The target is the bacterial SsrA-binding protein.

Target sequence: MGIKIIVDNKKARFDYEIIEKYEAGLVLTGSEVKSIRAGNVNLKDSYIAFRNGEAFLQNAHISEYQSSSYNNHEPERLRKLLLHKEELDKIMGRVQEKSLSCVPLKLYFKGGRIKVEIGLGRGKKMHDKRQSIKQKDAKRELAKTLKRSR

Starting binder sequence: DEEFLEDLEAFLQALGQRVDYAEENPGRRSSIGGFEFDERDASNFSLEAIRELMDVLLEAAGKARSPEKREYLLEAYRRLKRVYEEKRRRAQ

Folding the sequences together gives this model.
């Protein structure tokens, strides 16, 4: 069975340094499956929350779909992640470290099921972003100096 | 008809998401609010369609190799049966 990417969470990859990745299933309604098949899903600013020893995808948006056969879902409802117990325990233990977060990276079809890749990572510090900007500015100034001496 | 079959397939895929989890996690606790599979998805299906889904669930439960998968499928069946009976009574 092939893998078909539905959405890639580019913002999460920009905001976080990803240390580990895991594949999880999702608890979905039929109307949500229809919307996901149509590509009407957005993972921007979503994250993984833990409640009562379970993991949930929070703030993900799955648009309502038009159908006479379905009662629609709440687009941003809390959705349970389907993880192996060993993986869930490991992730929860690692998140207890103060600087680690768990965020969705991409949503895809695999083997007739909808899966989400989640990443365990650390938020990028503002200091690192400023330092990178200063280094780029310094390189630009050096290049200008070299042009002038020619 | 093609839309109808796609709706039934989406319903079964949503159920399959949970069935895979139950099979992979023996002894799991119920989620908050109990069963997260929302049988309301089927409330707008015809009585015939709900009956077909119920038959599929019973057959799958009979073939299930794990007790966790079997119990999950039977619970889904019982919830759909309630929807079926409520819809049938309202149709009379």

All structures and binding outcomes described here are computational predictions, not laboratory measurements.

## Mutant 1

What does F11Y/Y21V, in the binder's first helix, do to the starting design?

The mutant is predicted to bind worse, so the starting design remains the parent sequence. Originally, F11 makes a backbone hydrogen bond with target Y70, and Y21 rests against target L82 and L83. Valine may be too short to cover those leucines, but the mutant cannot be placed reliably, and either replacement could be responsible.

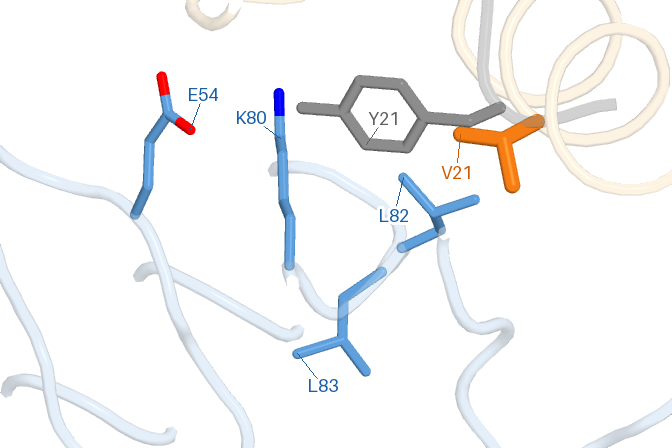
Y21V near target E54, K80, L82 and L83, with the old side chain gray, the new one orange and target residues blue. Only one of the repeated predictions is pictured each time, with dashes for its possible hydrogen bonds; the text follows the consensus of the predictions, so the two can differ.

## Mutant 2

How does D7E/Q13F, also in the first helix, fare?

It is predicted to bind better and becomes the parent sequence. Q13 touched target V33 and hydrogen-bonded to R37, whereas F13 nestles among target V33, F109, G112, R113 and I114, a largely nonpolar patch that plausibly suits a ring. E7 keeps the salt bridge to target K34 and contact with Y70, while hydrogen bonding to target S69 passes to binder E3. Neither replacement is tested alone.

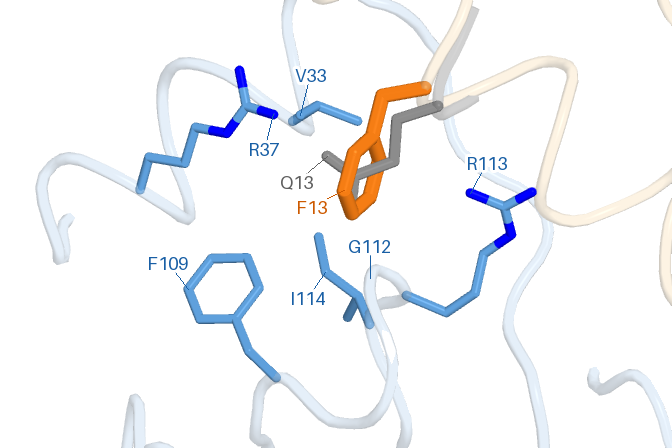
Q13F with target V33, R37, F109, G112, R113 and I114.

## Mutant 3

What follows from Q17A/D20N, further along that helix?

Predicted binding is far worse, and the parent sequence stays. Q17 hydrogen-bonds to the backbone of target L26 and I114, and D20 forms a salt bridge with target R113. Alanine lacks the amide and asparagine lacks the charge, which may explain why no dependable complex emerges.

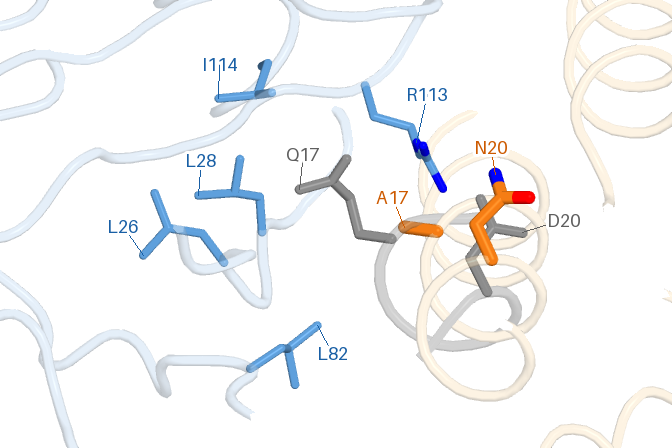
Q17A/D20N with target L26, R113 and I114.

## Mutant 4

What is the effect of I32V/D41E, in the binder's loop and second helix?

This mutant is predicted to bind far better and is the new parent sequence. D41 only grazed target T29. Longer by one carbon, E41 lies against target T29 and N71, hydrogen-bonds to the backbone of target G30 and S31, and makes a backbone hydrogen bond with N71. V32 trades contact with target E54 for glancing contact with V27, K80 and L82. Glutamate's reach is the likelier explanation, though V32 may contribute.

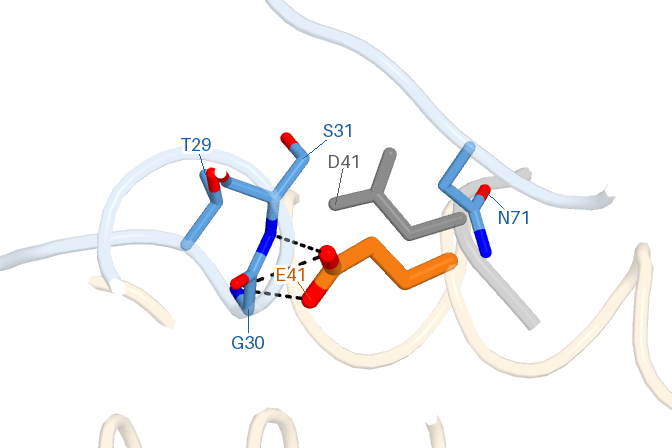
D41E with target T29, G30, S31 and N71.

## Mutant 5

How does the first helix respond to E9W/Q17M?

The mutant is predicted to bind far worse, has no trustworthy placement, and is dropped. Tryptophan cannot reproduce the salt bridge from E9 to target R37. Methionine is about as long as glutamine but lacks the amide that bonds to the target backbone at L26 and I114. Either loss could matter.

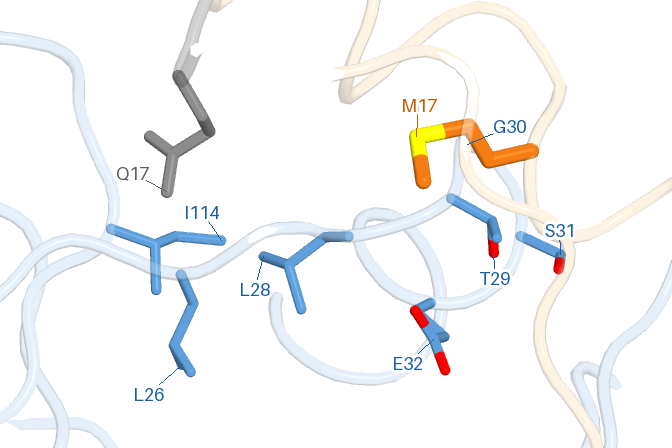
Q17M laid onto the parent's pose, near target L26, L28 and I114.

## Mutant 6

What happens with A14F/F45K, in the first helix and the loop after the second?

Binding is expected to be far worse, so neither is kept. In the parent sequence, A14 sits against target T29 and F45 against target Y70. A ring at 14 may crowd the interface, and lysine at 45 gives up an aromatic pairing, but the modelled complex is too uncertain to confirm either idea.

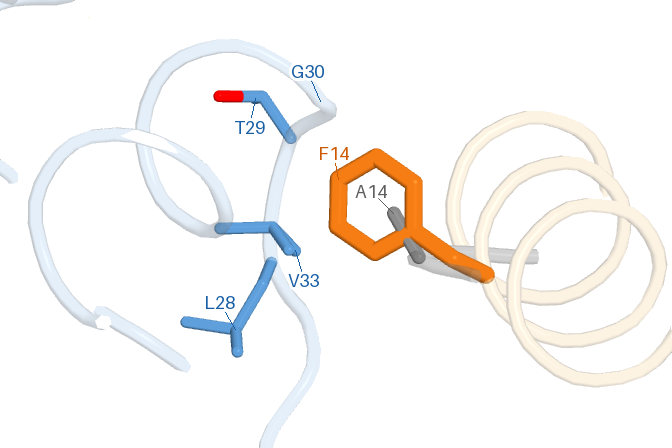
A14F laid onto the parent's pose, near target L28, T29, G30 and V33.

## Mutant 7

Where does E7Y/A10W, early in the first helix, leave the design?

It is predicted to bind far worse and is set aside, with no convincing bound arrangement. Tyrosine lacks the charge that pairs E7 with target K34. A10 fits closely against target G30 and K34, where tryptophan probably has too little room.

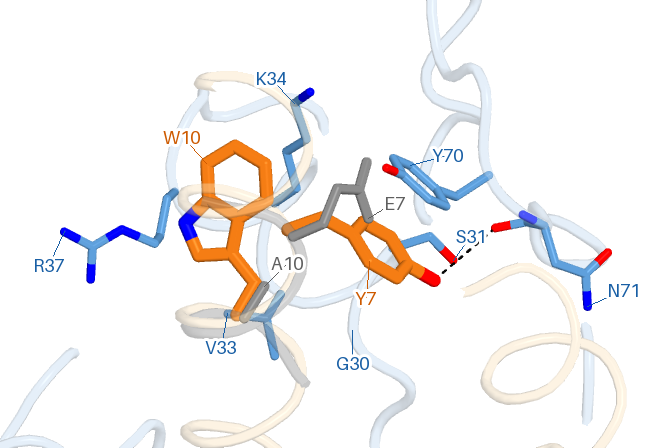
E7Y/A10W with target G30, V33, K34 and Y70.

## Mutant 8

What comes of E7L/E41L, which puts a leucine in each interface helix?

The prediction is for far worse binding, and the parent sequence stands. L7 still meets target Y70 but cannot form the salt bridge to K34, which binder E6 picks up. L41 only brushes target N71, without glutamate's hydrogen bonds, and binder F37 loses target T29 and R77. Nonpolar side chains seem a poor match for at least one of these sites.

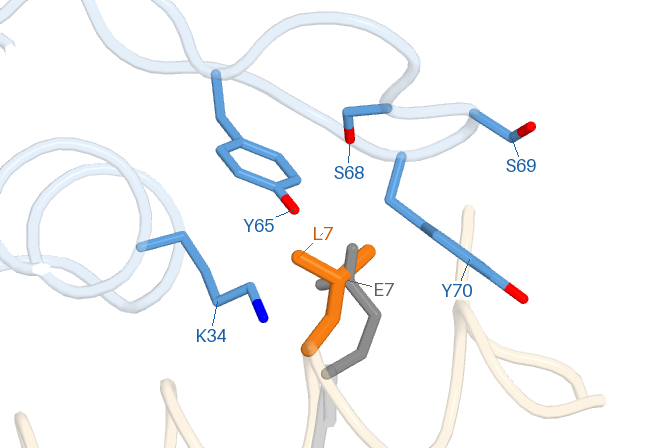
E7L with target K34, S69 and Y70.

## Mutant 9

How does E7R/E41L compare with the parent sequence?

It too is predicted to bind far worse and is discarded. R7 touches target Y70 and hydrogen-bonds to the N71 backbone, but its positive charge cannot pair with K34. L41 makes no lasting contact, and binder F37 and N44 lose their partners. Because E41L is shared with the previous mutant, neither result isolates position 7.

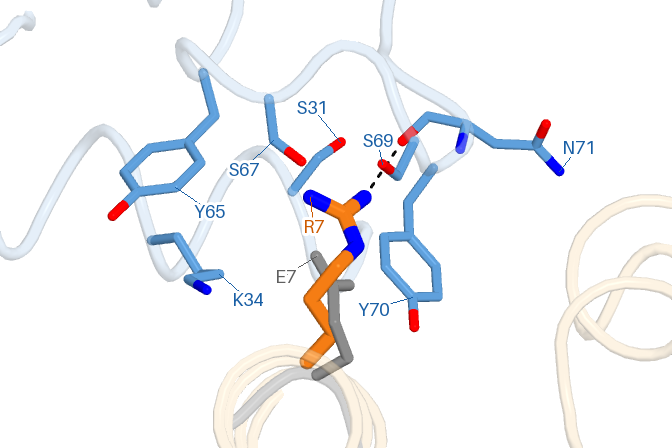
E7R with target K34, Y70 and N71.

## Mutant 10

What does E24N/E41H, at the end of the first helix and within the second, do?

Modelled binding becomes far worse, and both replacements are dropped. Position 24 skims target H84 before and after. H41 touches target G30 but makes none of glutamate's hydrogen bonds, while binder S31 and F37 lose their contacts. This points to position 41 without proving it.

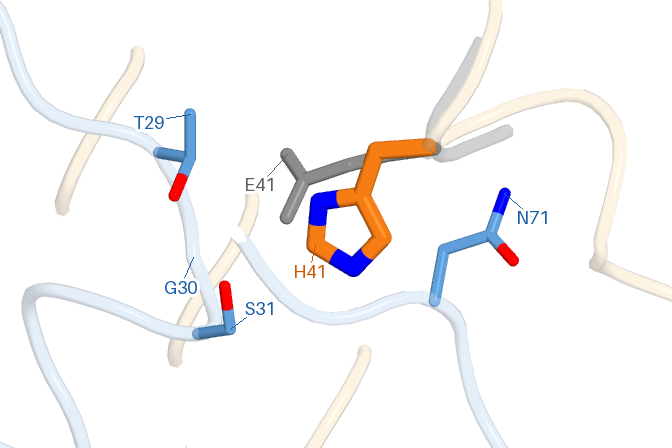
E41H with target T29, G30, S31 and N71.

## Mutant 11

What results from E7K/S31F, in the binder's first helix and the following loop?

The pair is predicted to bind far worse and is not retained. K7 keeps target Y70 and hydrogen-bonds to S69, but puts a positive charge where glutamate paired with K34. Binder S31 made a backbone hydrogen bond with target K80, which F31 hardly reaches. Binder F37 also disengages, so the cost may be spread across the interface.

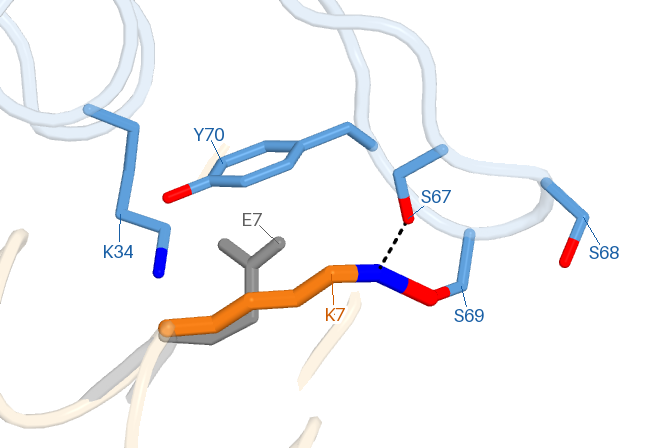
E7K with target K34, S69 and Y70.

## Mutant 12

How does G16N/V32G, in the same helix and loop, turn out?

Far worse binding is predicted, leaving the parent sequence in place. N16 preserves the backbone hydrogen bond with target R113. G32 exchanges valine's light contacts with target V27, K80 and L82 for a faint one with E54. Binder R28 loses its salt bridge to target E54, and binder F37 loses its contacts. Glycine may loosen the loop, although N16 cannot be excluded.

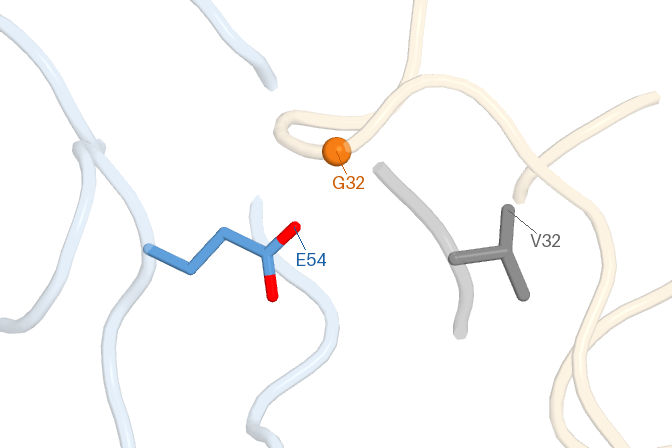
V32G near target E54, with the old binder laid onto the new pose.

## Mutant 13

What about V32D/E41Y, in the loop and second helix?

This mutant is predicted to bind worse and is not adopted. Y41 retains much of glutamate's role, touching target T29, G30 and N71 and bonding to the backbone of target S31, though no longer to that of G30. That may be why the setback is smaller than in mutants carrying L41 or H41. D32 sits loosely by target K80 and the like-charged E54, and binder S31 and F37 lose their contacts.

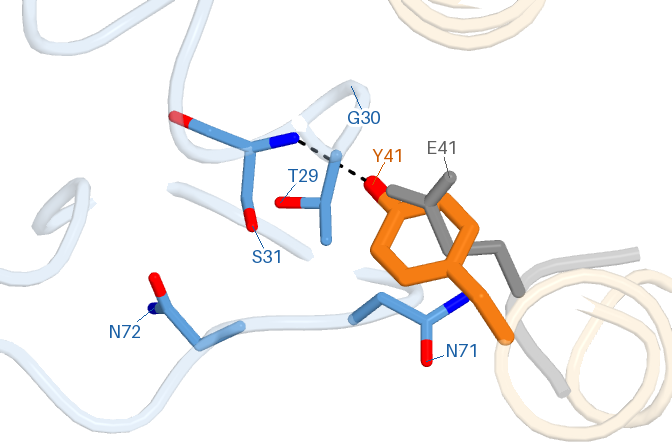
E41Y with target T29, G30, S31 and N71.

## Mutant 14

How does A10L/R28H, in the first helix and loop, affect the binder?

It is expected to bind far worse, so the parent sequence is unchanged. L10 adds target V33 to alanine's contacts with G30 and K34, while the K34 salt bridge shifts from binder E7 to E6. H28 gives up arginine's salt bridge to target E54 and contact with K85, merely grazing L88. The lost charge pairing, added bulk at 10, or both may be responsible.

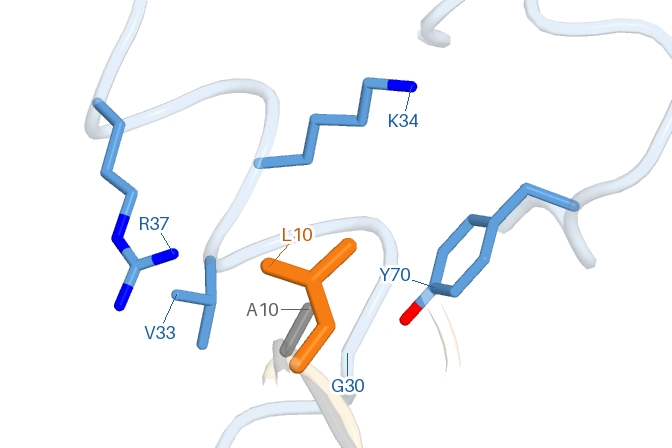
A10L with target G30, V33 and K34.

## Mutant 15

What is the outcome of G16Y/Y21I in the first helix?

Computed binding is far worse, and the mutant is dropped. Y16 loses glycine's backbone hydrogen bond with target R113. I21 touches target G25 and L82 but lacks tyrosine's contact with L83 and hydrogen bond to its backbone. Binder R18 and R28 also lose contacts, suggesting a disturbance beyond the replaced residues.

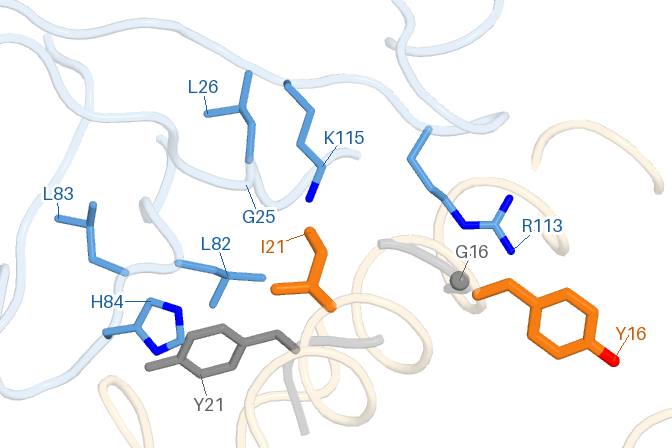
G16Y/Y21I with target G25, L82, L83 and R113.

## What the predictions favor

The best design is mutant 4, which carries D7E/Q13F/I32V/D41E and is predicted to bind far better than the start.

Final binder sequence: DEEFLEELEAFLFALGQRVDYAEENPGRRSSVGGFEFDEREASNFSLEAIRELMDVLLEAAGKARSPEKREYLLEAYRRLKRVYEEKRRRAQ

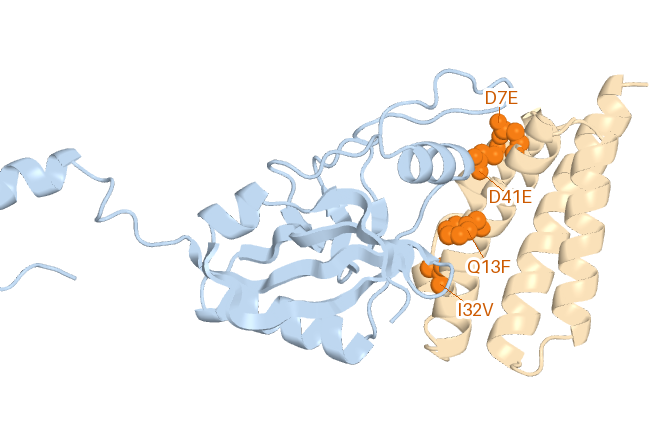
The final complex, with the target pale blue, the binder pale orange and side chains that differ from the start as orange spheres.

Because replacements come in pairs, preferences at single positions are inferences. Along the binder's first helix, the predictions favor phenylalanine at 13 for the patch around target V33, F109 and I114, glutamine at 17 for the target backbone at L26 and I114, and tyrosine at 21 for target L82 and L83. Acidic residues at 7, 9 and 20 complement target K34, R37 and R113, and small residues at 10, 14 and 16 appear to let the helix lie close.

Elsewhere, they favor glutamate at 41 to reach the backbone of target G30 and S31, arginine at 28 for target E54, and aromatic rings at 37 and 45 against target T29 and R77, and Y70, respectively. They argue against adding bulk at the small positions, removing or reversing paired charges, stripping hydrogen-bonding groups from 17 or 41, and placing phenylalanine at 31 or glycine at 32 in the binder's loop.